The target is RlmH, a 23S rRNA (pseudouridine(1915)-N(3))-methyltransferase from Clostridiaceae.

Target sequence: MTIHLLCLGTLKENYLKDAQRDLVASLVRKNGINSCQIIEFNEEPLNEQASQGQIQSALAMEATRIREKIPKNARLICLDINGKPAKPDFFAAVRTKMQDIGQTDLVLIIGGSNGIHESLKRQAKHRISFSHLTYPHQLFRIALLEALALYL

Starting minibinder: MSKKEKKKRKSFRKRIKLYEKILKFLEKQYEEVKEKRKKEGDDERLDMMLEGLQGMMELVRAFIKELRRLA

A model of the two together, with the target as the first chain:
């Protein structure tokens, strides 16, 4: 299995970059995990007073760039505040299902400040939340990697 | 204990320290939202924020517990 983490934004702090490296190393040591690839995308720039139309245009441009990095026959998960709450057993169940049907690519999308365009959410097999995302996206990325390392 | 096993346990201990810092940050955020709720009264938005923060604190506590067991 290859894991693709597609993220809007970057890690700013060295201790978070170090944690990400260590978590990726832990993840690829699991049986049946071949690699974990992290791709960071820049958010489309928006003024603080941007209209809903400008926000939707920015999200659509982000979605176009993200979609280009989604492999064929990938299981796609969007991290969405309106999604189902994810429990630890969710990730193990996803892995089992992928093994059963011969699916080799797992893609997780972490949106930016304004979320994820609806076209990507509709394409996703799963839309999950981590207990109402209320903190900086950098901490959320680390928590998601830890959940994958422990429970996938 | 092998070199690989010692390095793995050191990595777990580093992550425990990271999550202890994150937990302090979340606890501070939780208290700030809780104080705002006291001032403004019932507010569904603030209630949802408190639930989300509490859920994330529970998750981070679970990470620390599991990593301590493995370290």
């Amino acid at each position: 299995m290859t894991i693709h983490l597609l993220c809007l934004g970057t890690l700013k702090e060295n201790y978070l970059k170090d944690a990400q490296r260590d978590l990726v190393a832990s993840l690829v040591r699991k049986n049946g995990i071949n690699s974990c690839q992290i791709i960071e995308f820049n958010e489309e720039p928006l003024n603080e007073q941007a209209s809903q139309g400008q926000i939707q245009s920015a999200l659509a441009m982000e979605a176009t760039r993200i979609r280009e990095k989604i492999p064929k026959n990938a299981r796609l998960i969007c991290l969405d505040i309106n999604g189902k709450p994810a429990k630890p057993d969710f990730f193990a169940a996803v892995r089992t299902k992928m093994q059963d049907i011969g699916q080799t690519d797992l893609v997780l999308i972490i949106g930016g400040s304004n979320g994820i365009h609806e076209s990507l959410k509709r394409q996703a097999k799963h839309r999950i939340s981590f207990s109402h995302l209320t903190y900086p996206h950098q901490l959320f990325r680390i928590a998601l990697l830890e959940a994958l390392a422990l429970y996938l | 204990m092998s070199k690989k096993e010692k390095k793995k346990r050191k990595s777990f201990r580093k992550r425990i320290k990271l999550y202890e810092k994150i937990l302090k940050f979340l606890e501070k955020q939780y208290e700030e939202v809780k104080e705002k709720r006291k001032k403004e009264g019932d507010d569904e938005r603030l209630d949802m924020m408190l639930e989300g923060l509490q859920g994330m604190m529970e998750l981070v506590r679970a990470f620390i517990k599991e990593l301590r067991r493995l370290a």

All structures and binding outcomes here are predictions from modeled complexes, not measurements.

## Variant 1: A62→V and L67→M

The template, meaning the best design so far, is initially the starting binder. On its second helix, A62 grazes the target's Y151 and L67 grazes the target's E146. Is A62→V with L67→M an upgrade?

Prediction: No, a downgrade.

V62 still only brushes Y151, while M67 settles against E146. That added contact does not explain the decline, and neither mutation can be blamed alone. Both are dropped.

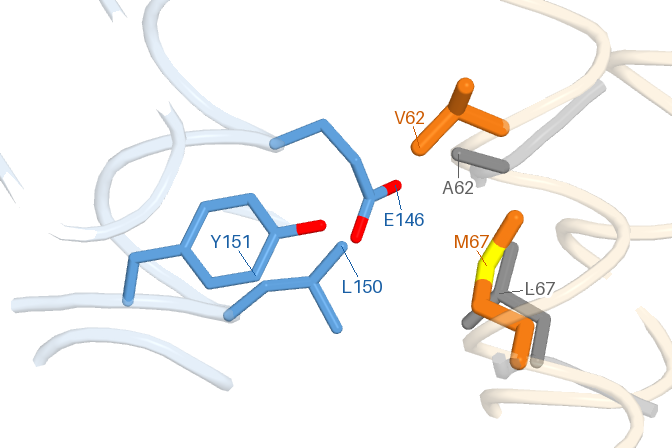
A62→V and L67→M near the target's E146, L150 and Y151, with old side chains gray, new ones orange and target residues blue. Only one of the repeated predictions is pictured each time, with dashes for its possible hydrogen bonds; some don't hold up in repeat predictions, and the text doesn't count them.

## Variant 2: D42→P

D42, in the binder's loop, has no lasting contact with the target. Does D42→P give the target a stronger partner?

Prediction: No, a roughly equivalent one.

P42 also stays clear of the target, so stiffening the loop and removing a charge here seem to matter little. The template stands.

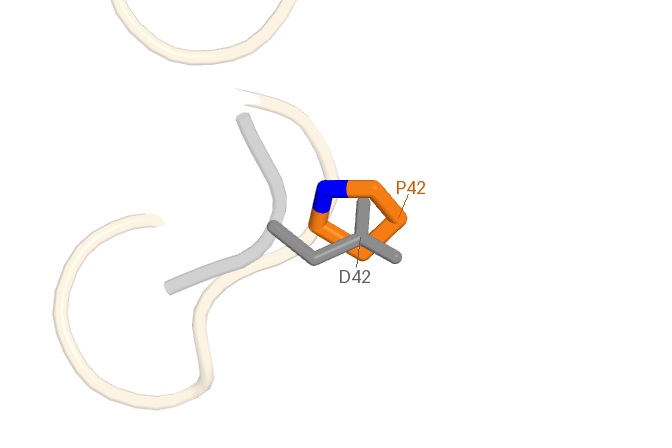
D42→P, with no target residue close enough to draw.

## Variant 3: I22→R

I22, on the binder's first helix, rests against the target's L139. Suppose I22→R were introduced. What would happen to binding?

Prediction: It would probably weaken greatly.

The complex can no longer be modeled reliably. A long, positively charged side chain is plausibly a poor neighbor for that leucine, so I22 stays.

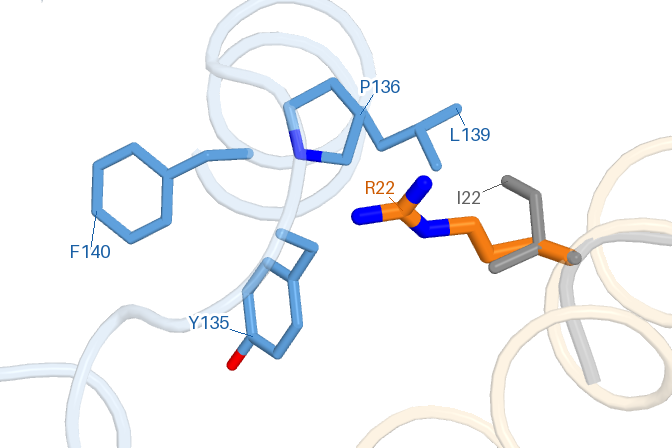
I22→R, laid onto the template's pose, near the target's Y135, P136, L139 and F140.

## Variant 4: R15→Y

The binder's R15, on the first helix, lies against the target's L23 and forms a salt bridge with its E146. Would R15→Y make this a poorer binder?

Prediction: Yes, a much poorer one.

No dependable binding arrangement emerges. Tyrosine offers a surface for packing but no positive charge, so losing the salt bridge is a likely cause. The mutation is rejected.

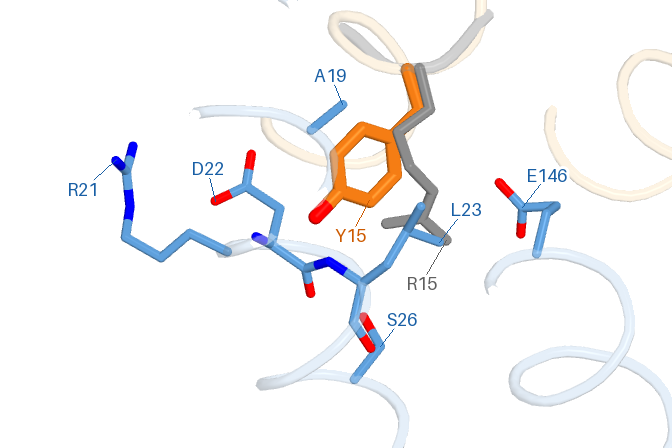
R15→Y, laid onto the template's pose, near the target's D22, L23, S26 and E146.

## Variant 5: R15→V and E66→L

This variant changes R15, the partner of the target's L23 and E146, along with second-helix E66, which leans on the target's L150. Is R15→V with E66→L better, worse or the same for binding?

Prediction: Far worse.

The binder's placement becomes uncertain. Valine is short and uncharged, and any benefit from pairing leucine with L150 cannot be separated from the loss of arginine. Neither mutation is kept.

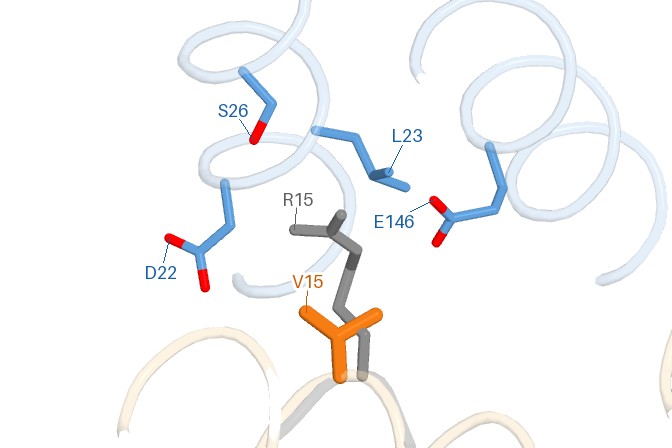
R15→V, laid onto the template's pose, near the target's D22, L23, S26 and E146.

## Variant 6: R15→L and L53→M

Here R15, which touches the target's L23 and E146, changes alongside L53, a second-helix residue with no persistent target contact. Is R15→L with L53→M expected to keep, gain or lose binding?

Prediction: Likely to lose binding.

The decline is smaller than with the previous R15 variants, though the pose is again unreliable. Leucine might retain some packing on L23 but cannot pair with E146. The part played by M53 is unknown, and the template is unchanged.

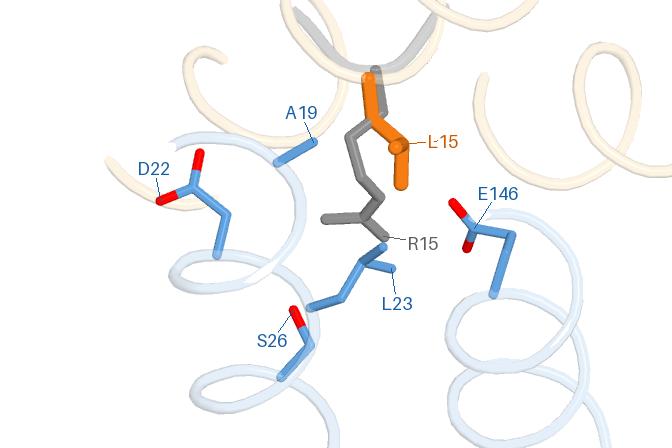
R15→L, laid onto the template's pose, near the target's A19, L23 and E146.

## Variant 7: S11→R

S11, on the binder's first helix, lightly touches the target's D22. Is S11→R an upgrade?

Prediction: No, a sideways move.

R11 ends up near the target's R29, another positive charge, while the binder's L53 gains packing on the target's L133. Repulsion and packing may offset each other. Serine remains.

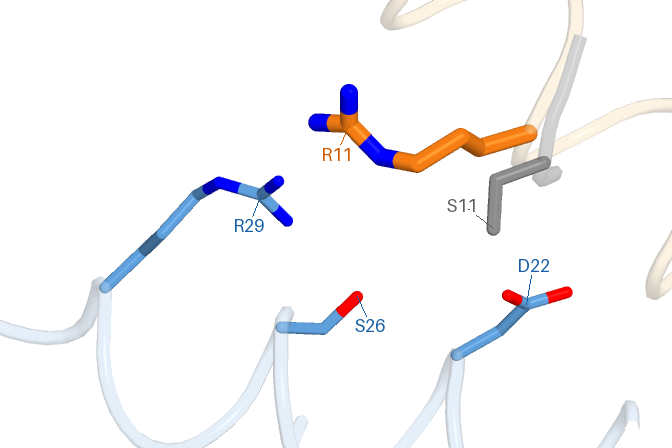
S11→R near the target's D22, S26 and R29.

## Variant 8: K14→R

K14, on the binder's first helix, makes no steady contact with the target. Does K14→R give the target a stronger partner?

Prediction: Yes, a far stronger one.

R14 forms a salt bridge with the target's D22, and the binder's R15 gains a hydrogen bond to the target's S26. The charge is unchanged, so the advantage probably lies in arginine's reach and its flat guanidinium group, which pairs well with a carboxylate. This variant becomes the template.

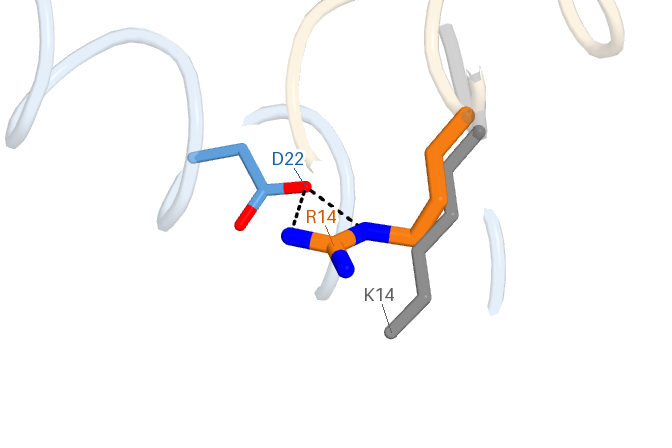
K14→R beside the target's D22.

## Variant 9: L59→G

In this template, second-helix L59 sits against the target's F130. Suppose L59→G were introduced. What would happen to binding?

Prediction: It would probably weaken sharply.

G59 has no lasting target contact. Removing the side chain likely leaves a hydrophobic gap, and glycine may also loosen the helix. L59 is retained.

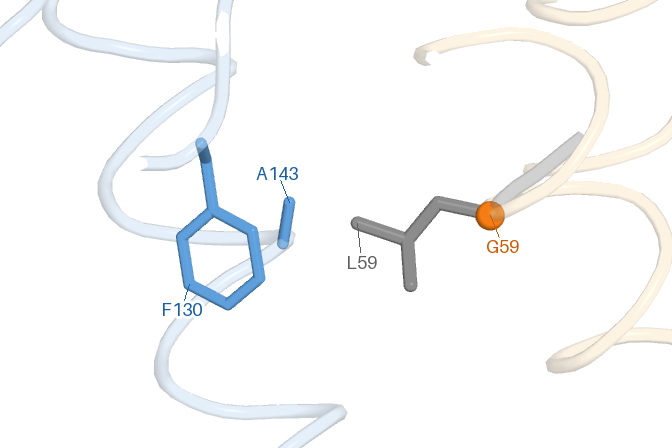
L59→G near the target's F130 and A143.

## Variant 10: L18→F

The binder's L18, on the first helix, packs against the target's Y15. Would L18→F make this a poorer binder?

Prediction: No, a better one.

F18 keeps the contact with Y15 and extends to the target's L16, A19 and I142. The binder's S11 also gains a hydrogen bond to the target's D22. The larger ring appears to fill a hydrophobic patch that leucine only partly covers. L18→F joins K14→R in the template.

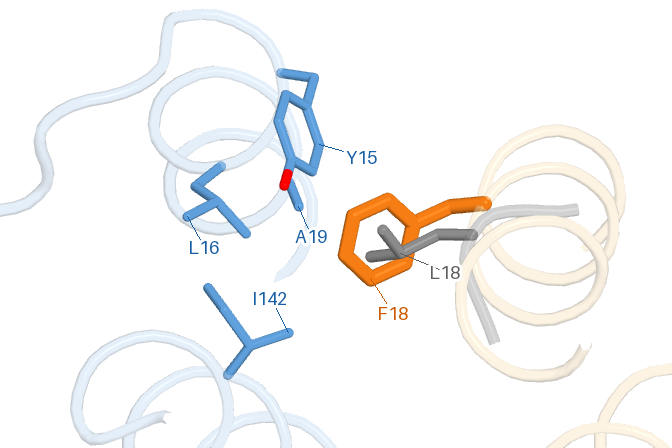
L18→F among the target's Y15, L16, A19 and I142.

## Variant 11: L67→D

Second-helix L67 now skims the target's E146 and L150. Is the L67→D variant better, worse or the same for binding?

Prediction: Much worse.

The model finds no trustworthy pose. Aspartate would put a negative charge near E146 and remove a nonpolar side chain beside L150, so even a lightly touching position may be sensitive to chemistry. The mutation is discarded.

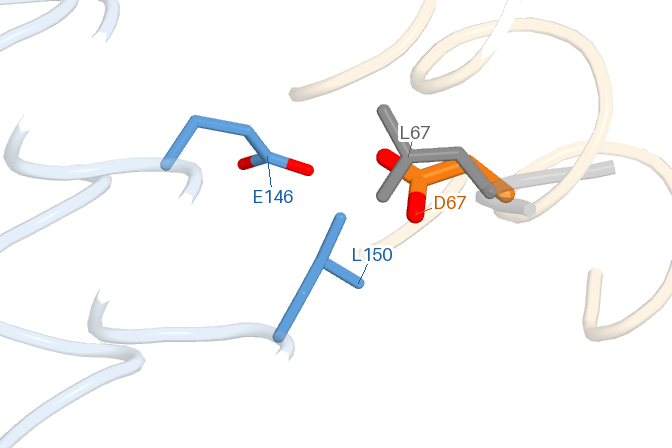
L67→D near the target's E146 and L150.

## Variant 12: L26→A and F63→V

First-helix L26 has no steady target contact in this template, while second-helix F63 lies across the target's A143, E146, A147 and L150. Is L26→A with F63→V expected to keep, gain or lose binding?

Prediction: Likely to lose a great deal.

The docking is uncertain. Valine probably cannot cover the surface that the ring does, although shrinking L26 could also contribute. Both original residues stay.

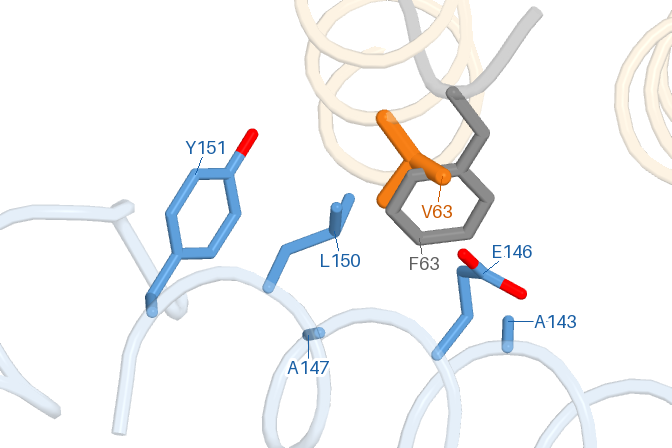
F63→V near the target's A143, E146, A147, L150 and Y151.

## Variant 13: R15→H

The binder's R15 now packs on the target's L23, hydrogen-bonds to its S26 and forms a salt bridge with its E146. Is R15→H an upgrade?

Prediction: No, a large downgrade.

No reliable pose is found. Histidine can form hydrogen bonds but is shorter and mostly uncharged at neutral pH. Together with the tyrosine, valine and leucine variants, this suggests that the site needs both length and positive charge. R15 stays.

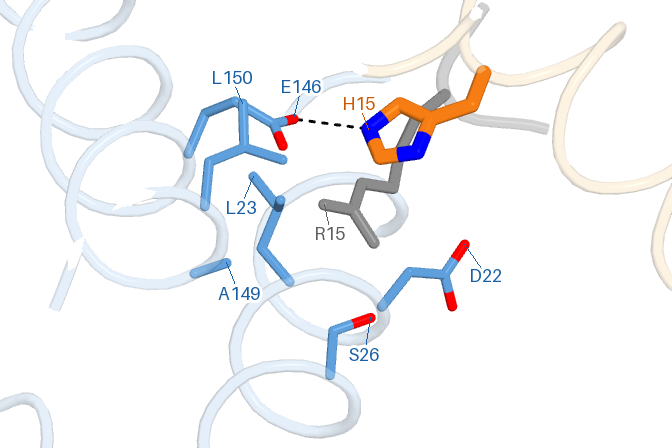
R15→H, laid onto the template's pose, near the target's D22, L23, S26 and E146.

## Variant 14: I22→Q and F25→K

On the binder's first helix, I22 rests on the target's L139, while F25 has no persistent target contact. Does I22→Q with F25→K give the target a stronger partner?

Prediction: Yes, a stronger one.

Q22 still packs on L139, K25 grazes the target's Y15, and the binder's F18 now reaches L139 too. Glutamine is neutral and shorter than arginine, which may be why it fits where arginine seemingly does not. The extra F18 packing may help, but neither mutation can take the credit alone. Both enter the template.

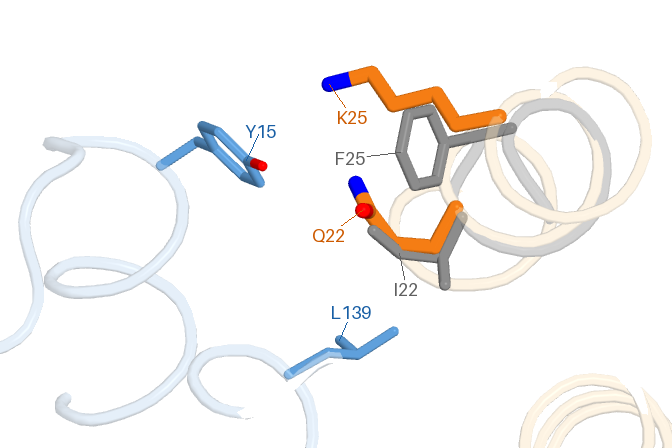
I22→Q and F25→K near the target's Y15 and L139.

## Variant 15: F63→L and L67→M

The binder's F63 spans the target's A143, E146, A147 and L150, and L67 brushes E146 and L150. Suppose F63→L and L67→M were introduced. What would happen to binding?

Prediction: It would probably weaken greatly.

L63 loses L150 but keeps the other contacts. M67 packs on E146 and L150, and the binder's L59 reaches the target's A143. On the first helix, however, S11 loses its hydrogen bond to the target's D22, R15 its packing on L23, and F18 its packing on L16. The binder may have shifted as a whole. Both mutations also occur at positions changed in earlier unfavorable pairs, so the blame cannot be assigned to one. Neither is kept.

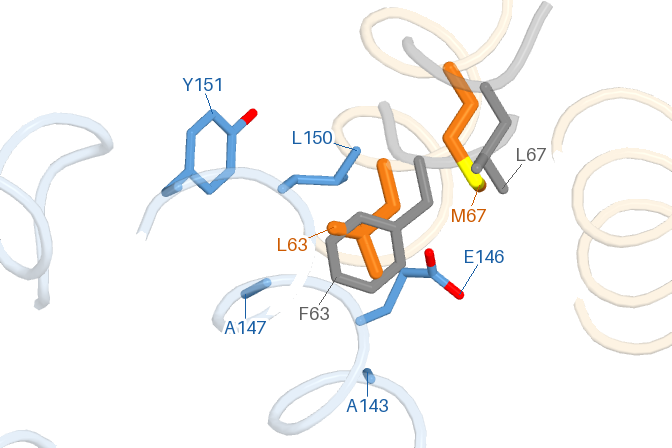
F63→L and L67→M near the target's A143, E146, A147, L150 and Y151.

## Variant 16: A62→L

Second-helix A62 has no steady target contact in this template. Would A62→L make this a poorer binder?

Prediction: No, about as good as before.

L62 only grazes the target's P88 and Y151, probably too lightly to matter. Alanine is kept.

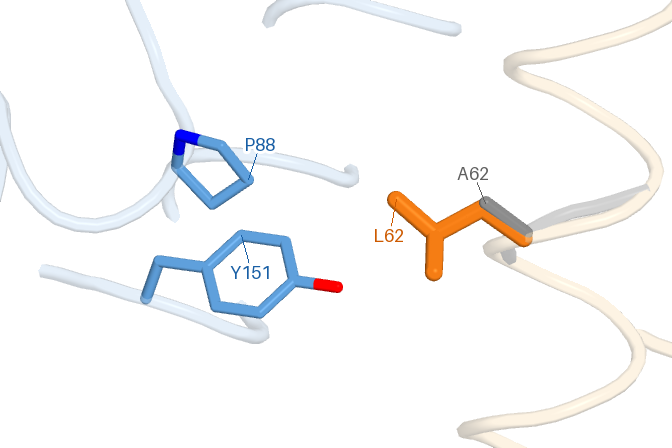
A62→L near the target's P88 and Y151.

## The resulting design

The best design carries K14→R, L18→F, I22→Q and F25→K. It is predicted to bind far better than the starting binder, and its interface is modeled with confidence.

Final sequence: MSKKEKKKRKSFRRRIKFYEKQLKKLEKQYEEVKEKRKKEGDDERLDMMLEGLQGMMELVRAFIKELRRLA

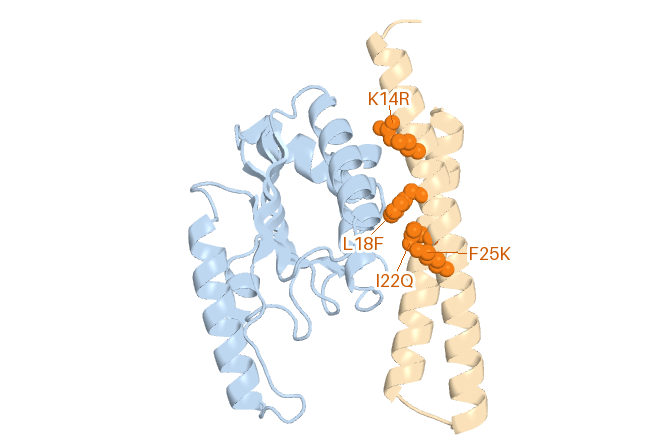
The whole final complex, with the target pale blue, the binder pale orange and side chains that differ from the start as orange spheres.

## What this target wants

The predictions favor arginines at binder positions 14 and 15, paired with the target's D22 and E146, with hydrogen bonds from the binder's S11 to D22 and R15 to S26. They favor an aromatic ring at binder position 18, covering the target's Y15, L16, A19, L139 and I142. Binder position 22 accepts isoleucine or, alongside K25, glutamine against L139.

On the second helix, they favor keeping L59 against the target's F130, and F63 across its A143, E146, A147 and L150, though F63 is only ever changed in pairs. The binder's Y19 hydrogen-bonds to the target's E146, and M49 and M56 add packing, but these positions are untested.

The predictions argue against replacing the binder's R15, shrinking L59 or F63, or placing arginine at position 22 or aspartate at position 67. Proline at 42, arginine at 11 and leucine at 62 offer no predicted advantage.